Side-chain changes in a minibinder against the chaperone NapD

A lone tyrosine, followed along its strand by two histidines, marked the beta sheet of the target, the chaperone NapD from Alphaproteobacteria. The binder was a helical miniprotein of 92 residues. All structures and outcomes here were computed from predicted complexes and their interfaces, and none was measured.

Target sequence: MLNICGCLVHTMPEMTDSVIAAINEIEGGEVHAQEDGRIVVTVEDTETQRASEQIMDMHQIPGVLTVTLTYHHFEEMGASAPNLDQPTH

Starting binder: SMSEKEKIKLLFKLMEEVAEKFAEFKKKVKELDGKTANEMIEKYVQINKKAAEMYVAGRKAGMDDVSLPLAVMIQKKKDLDELLAEVDRRLQ

Here is the predicted structure of the unmutated complex.
Amino acid sequence: MLNICGCLVHTMPEMTDSVIAAINEIEGGEVHAQEDGRIVVTVEDTETQRASEQIMDMHQIPGVLTVTLTYHHFEEMGASAPNLDQPTH
Amino acid sequence: SMSEKEKIKLLFKLMEEVAEKFAEFKKKVKELDGKTANEMIEKYVQINKKAAEMYVAGRKAGMDDVSLPLAVMIQKKKDLDELLAEVDRRLQ
């Protein structure tokens, strides 16, 4: 099963550390880099939470301005692969 | 070889470029006939699947946390550039 998404998170620069701490609490989430309120994140399915749900949780973190998917594939989860941040697909 | 700082800078540049190219793709695909648009959208889906497969393979190969997403974005930009060139040809 291949359910992993690359994300670019934009946050208020002064909230970068708290946003990273919150992302690290997401079971399938991993922070790869950060610079000037931009954070490179991957999320992947766990036994308890789908990658798509993890992306939705990141939008809820105080200080997060946007979550942009840089790649995503959800096909093997039994549903069409939606473009979660791009409503015109 | 590139330092970690240089890799991070390039990674963010490529991610921004990929986001811009996807926005361009979405705009241009709307101008294609339905059958051709669906073909181009399926190609975009395969580019995303390839990127995810590359990430999984690189993690298994022990690539470090910066080099791996960088390699994925380098390839995705290349693939998306080729897709946009095909879309442009179909719009002629």

Each round made one change to the baseline, meaning the best design up to that point. The starting binder, the first baseline, could not be placed on NapD with confidence.

In round 1, the Asp65Ser variant's predicted affinity stayed about level with the baseline. Position 65 lay in a binder loop, and removing its negative charge left the binder's placement as uncertain as before. Asp65 stayed.

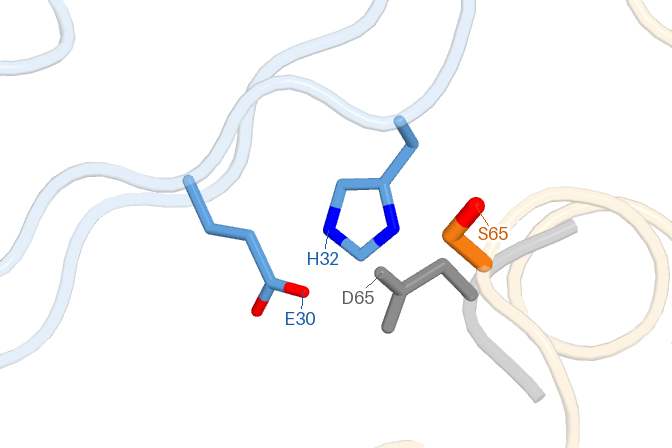
Asp65Ser near target Glu30 and His32, with the old side chain gray, the new one orange and target residues blue, as in every close-up. Here and below, any dashes link polar atoms that lie close in one sampled model; the discussion ignores those that don't recur across predictions.

When round 2 introduced Ile41Val into the binder's second helix, predicted binding declined. Valine is one methyl group smaller, but neither design had a reliable pose from which to explain the loss. The change was dropped.

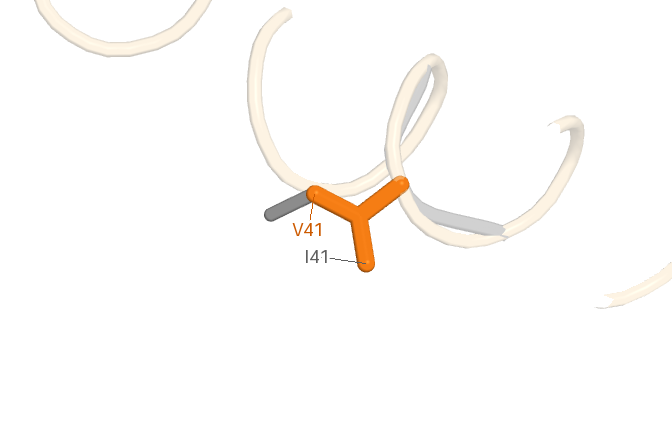
Ile41Val, with the old binder laid onto the new pose and no target residue near enough to draw.

Putting Tyr55Ile into the second helix in round 3 lowered the expected affinity. The change removed an aromatic ring and a hydroxyl, though with both placements uncertain, neither could be tied to a target partner. Tyr55 was retained.

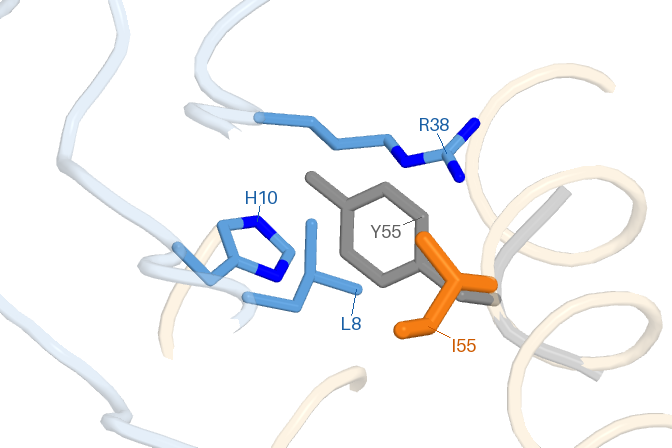
Tyr55Ile near target Leu8, His10 and Arg38, with the old binder laid onto the new pose.

In round 4, the Lys9Leu variant's modelled affinity sank below the baseline. A positive charge on the first helix gave way to a hydrophobic side chain. The charge may have mattered, but there was still no trustworthy pose to show how. Lys9 stayed.

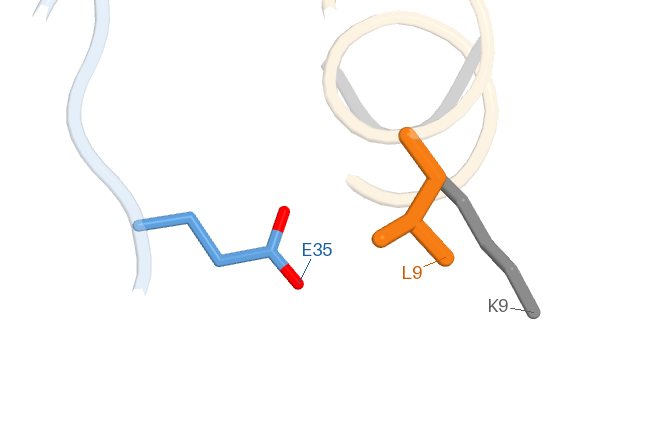
Lys9Leu beside target Glu35.

When round 5 introduced Asp65Lys into the loop, predicted binding improved. The binder now took a definite position, with Lys65 resting against target His32 and hydrogen bonding to it through the binder's backbone. Since serine had made no real difference here, losing the acid was apparently not enough. Lysine's length, or its positive charge near target Glu30, may have supplied the rest. This became the baseline.

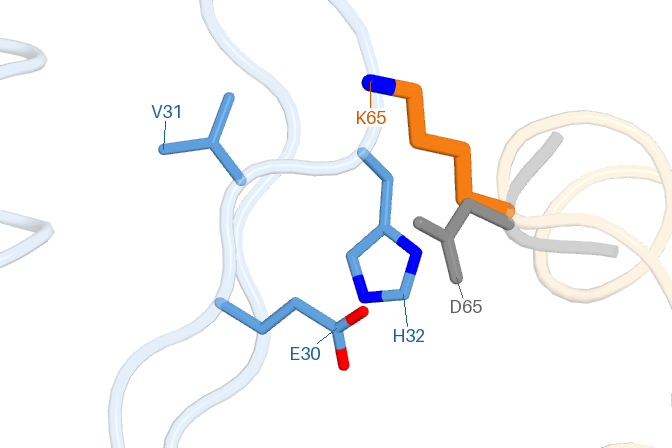
Asp65Lys with target Glu30, Val31 and His32.

Putting Met15Ser into the first helix in round 6 raised the predicted affinity greatly. Methionine had pressed against target Leu8, Val40 and Thr70, which serine only grazed, and binder Ile41 gained contact with target Pro82. The long side chain had perhaps propped the helix away from the sheet, so that a small one let the binder sit better. Ser15 was carried forward.

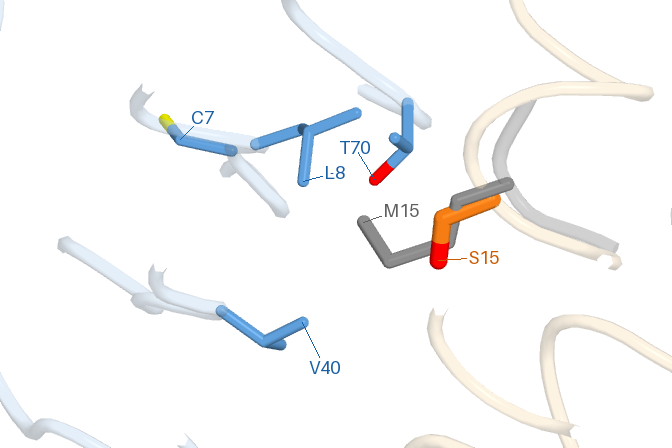
Met15Ser facing target Cys7, Leu8, Val40 and Thr70.

In round 7, the Val72Phe variant's computed affinity fell far below the baseline. Valine, on the third helix, had lain against target Tyr71, whereas phenylalanine found no lasting partner. Binder Met73 also lost Tyr71, and binder Tyr55 lost a hydrogen bond to target His32, although binder Asn48 gained one to the backbone of target His72. The ring was probably too bulky for the space, and Val72 stayed.

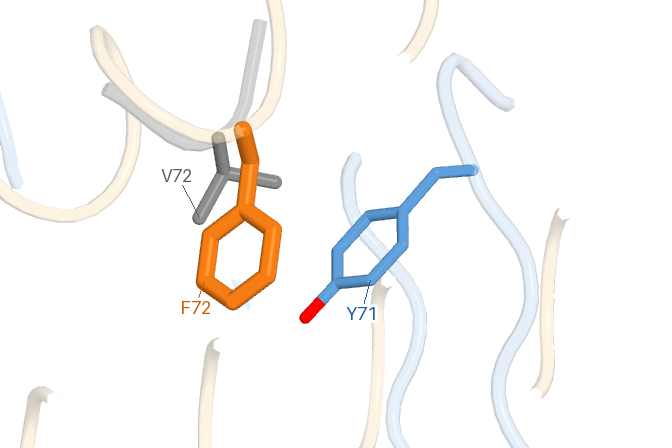
Val72Phe beside target Tyr71.

When round 8 introduced Ile8Arg into the first helix, modelled binding declined sharply. Both side chains touched target Ala33, and binder Val56 even gained contact with target Leu2, so the contacts did not explain the drop. One possibility was the cost of drawing a charged group out of water beside a nonpolar alanine. Ile8 was kept.

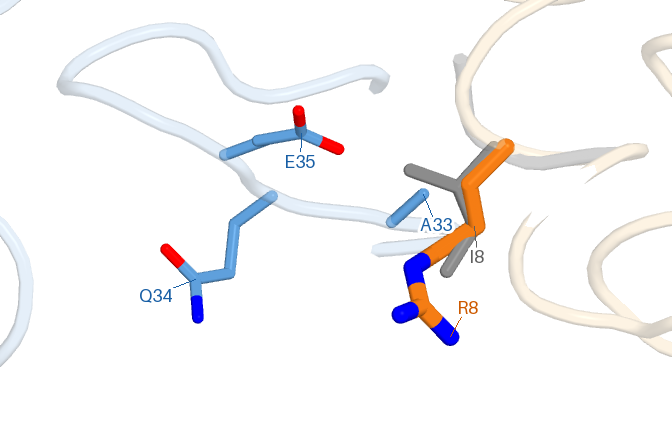
Ile8Arg with target Ala33, Gln34 and Glu35.

Putting Lys49His into the second helix in round 9 lowered the predicted affinity. Histidine kept lysine's contact with target His73 and added a hydrogen bond to the backbone of target Phe74. Elsewhere, binder Tyr55 gained contact with target Tyr71 but lost its hydrogen bond to target Glu30, a loss that may have outweighed the gains. The change was discarded.

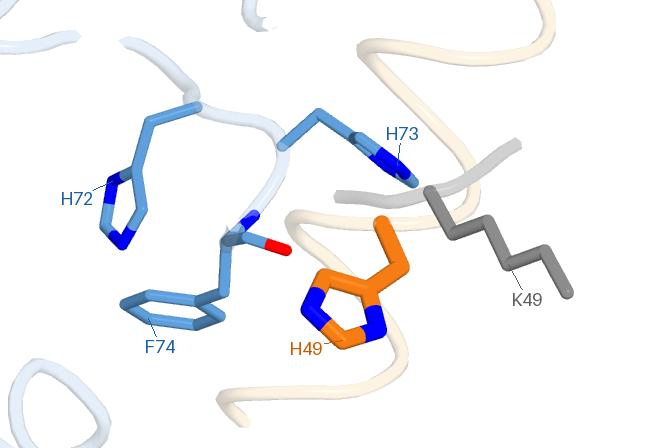
Lys49His with target His72, His73 and Phe74.

In round 10, the Phe12Ile variant's expected affinity rose above the baseline. Phenylalanine had spread from the first helix across target Leu8, Ala33, Gln34, Glu35, Arg38, Ile39 and Val40. Isoleucine kept only Gln34, Glu35 and Arg38, but binder Ser15 and Glu16 now settled onto target Leu8. A more compact hydrophobic residue seemed to let its neighbors approach the sheet. Ile12 joined the baseline.

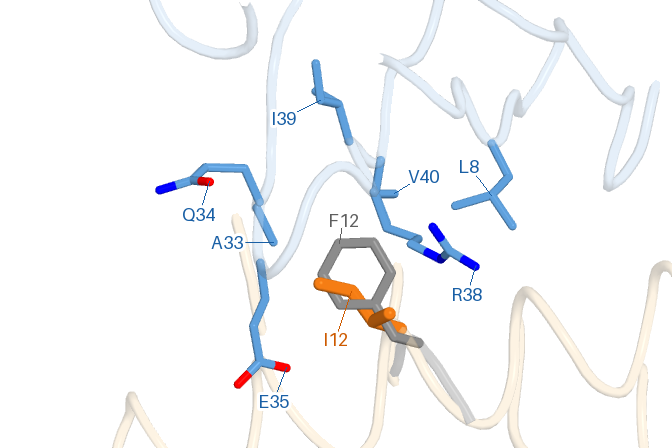
Phe12Ile among target Leu8, Gln34, Glu35, Arg38 and Val40.

When round 11 introduced Phe22Asn into the first helix, predicted binding improved. Phenylalanine had leaned on Leu84 and Gln86 in the target's tail, while asparagine hydrogen bonded to the backbone of target Leu69 and Thr70. An amide can both donate and accept hydrogen bonds, which suits exposed strand backbone. That probably outweighed the packing lost between binder Asn48 and target His72, and between binder Lys76 and target Thr70. Asn22 was carried forward.

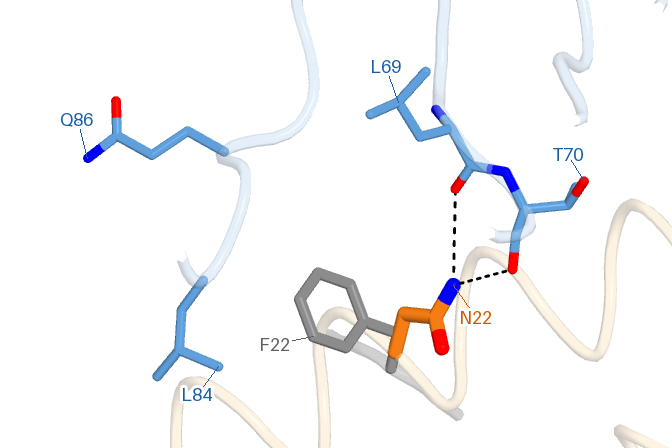
Phe22Asn with target Leu69, Thr70, Leu84 and Gln86.

Putting Pro69Arg into the third helix in round 12 cut the computed affinity steeply. Proline had rested on target His32. Arginine kept that contact, reached target Thr42 and Tyr71, and hydrogen bonded to the latter, while gains elsewhere included a salt bridge from binder Lys65 to target Glu30. However, binder Asn22 lost its bond to the target's Thr70 backbone, binder Tyr55 lost its bond to Glu30, and binder Asn48 shifted from target Tyr71 to His72. Making room for arginine appeared to disturb better interactions than it created, and Pro69 stayed.

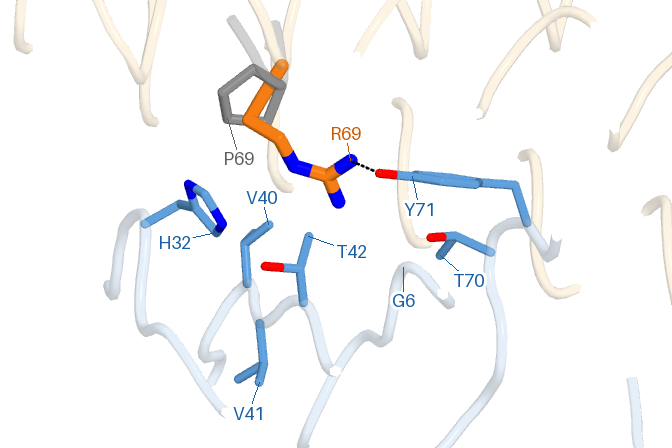
Pro69Arg among target His32, Val40, Thr42, Thr70 and Tyr71.

In round 13, the Val29Phe variant's predicted affinity stayed about level with the baseline. From the first helix, phenylalanine made full contact with target Leu84, which valine had only brushed, and binder Lys76 gained contact with target Tyr71. In exchange, binder Ile41 lost Leu84 and binder Tyr55 lost a hydrogen bond to target Thr42. The effects seemed to cancel, and Val29 was retained.

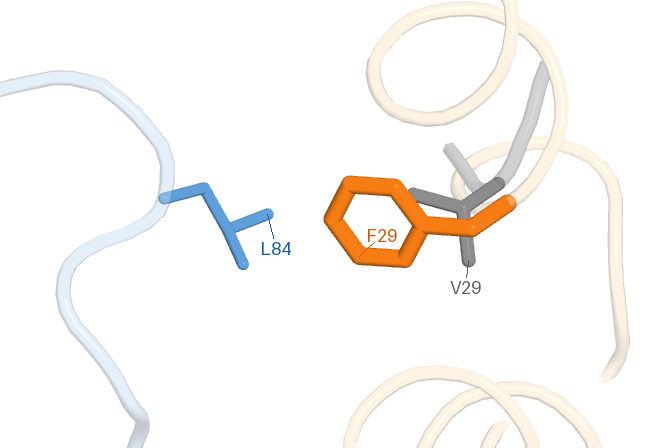
Val29Phe beside target Leu84.

When round 14 introduced Ile41Val again, now into the current baseline, modelled binding held roughly steady. Isoleucine had sat against target Pro82 and Leu84, whereas valine scarcely reached Leu84. That packing seemed dispensable here, although the same change had fared worse in the starting binder, so its cost apparently depended on the surrounding design. Ile41 stayed.

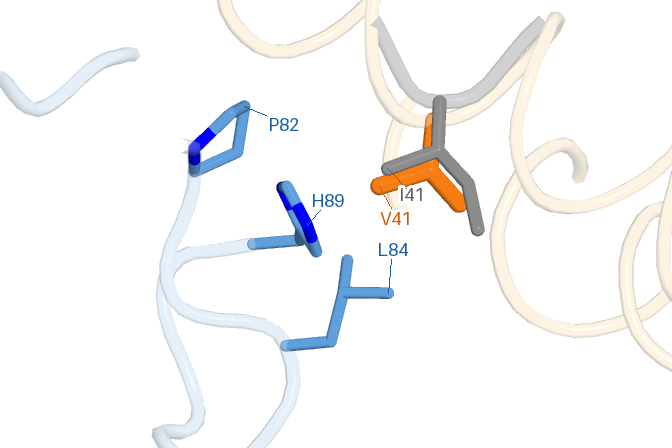
Ile41Val with target Pro82, Leu84 and His89.

Putting Lys26Ser into the first helix in round 15 left the expected affinity about the same. Lysine had lain along target Leu84 and Asp85, while serine only skimmed target Pro82 and Asn83. Binder Ile41 and Tyr44 also lost Leu84, and binder Val45 lost Pro82. Shedding so much contact so cheaply suggested that the target's tail contributed little. The baseline was unchanged.

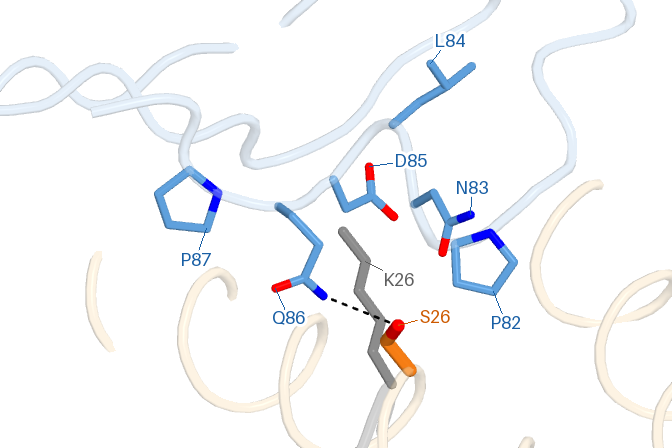
Lys26Ser beside the target stretch from Pro82 to Pro87.

In round 16, the Ile12Tyr variant's predicted affinity sank far below the baseline. Tyrosine kept target Arg38 and reached target Leu8, but gave up Gln34 and Glu35, and binder Ser15 lost its own contact with Leu8. Both aromatic residues tried here had fared worse than isoleucine, which pointed to crowding, and tyrosine's hydroxyl may have been hard to accommodate as well. Ile12 was kept.

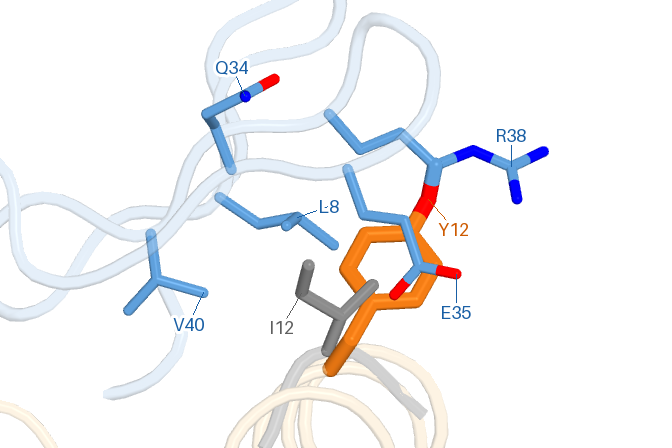
Ile12Tyr among target Leu8, Gln34, Glu35, Arg38 and Val40.

The best design overall was the one from round 11, carrying Asp65Lys, Met15Ser, Phe12Ile and Phe22Asn. It was predicted to bind far better than the start, and its interface was modelled with confidence.

Final binder: SMSEKEKIKLLIKLSEEVAEKNAEFKKKVKELDGKTANEMIEKYVQINKKAAEMYVAGRKAGMDKVSLPLAVMIQKKKDLDELLAEVDRRLQ

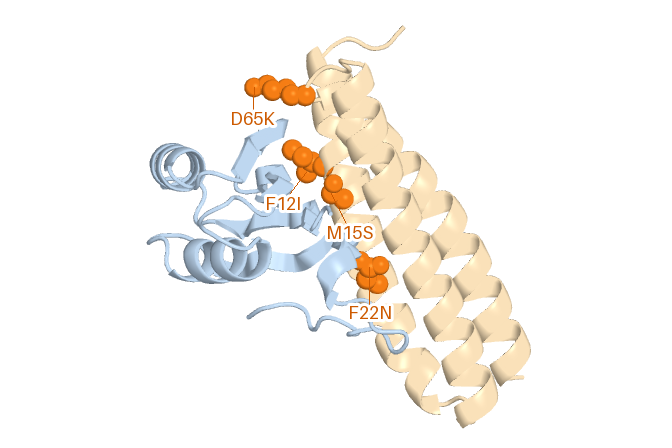
The whole final complex, with the target pale blue, the binder pale orange and side chains that differ from the start as orange spheres.

The predictions favored a binder that lay close against NapD's sheet. On the first helix, that meant hydrophobic Ile8 against target Ala33, compact Ile12 against target Gln34, Glu35 and Arg38, small Ser15 over target Leu8, and polar Asn22 bonding to the backbone of target Leu69 and Thr70. Salt bridges flanked these, from binder Lys9 to target Glu35 and from binder Glu16 to target Arg38, though Glu16 was never varied.

Elsewhere, the models favored binder Tyr55 hydrogen bonding to target Glu30 and Thr42, binder Lys49 along target His73, and binder Lys65 and Pro69 against target His32. The target's lone tyrosine, Tyr71, was surrounded by binder Asn48, Ala51, Ala52, Val72 and Met73.

The predictions argued against aromatic rings at binder positions 12 and 72, methionine at 15, and arginine at 8 or 69. Adding or removing contact with the target's tail made little difference once the binder was well seated. Side chains that fitted the sheet and preserved the surrounding hydrogen bonds generally fared better than those that simply touched more of the target.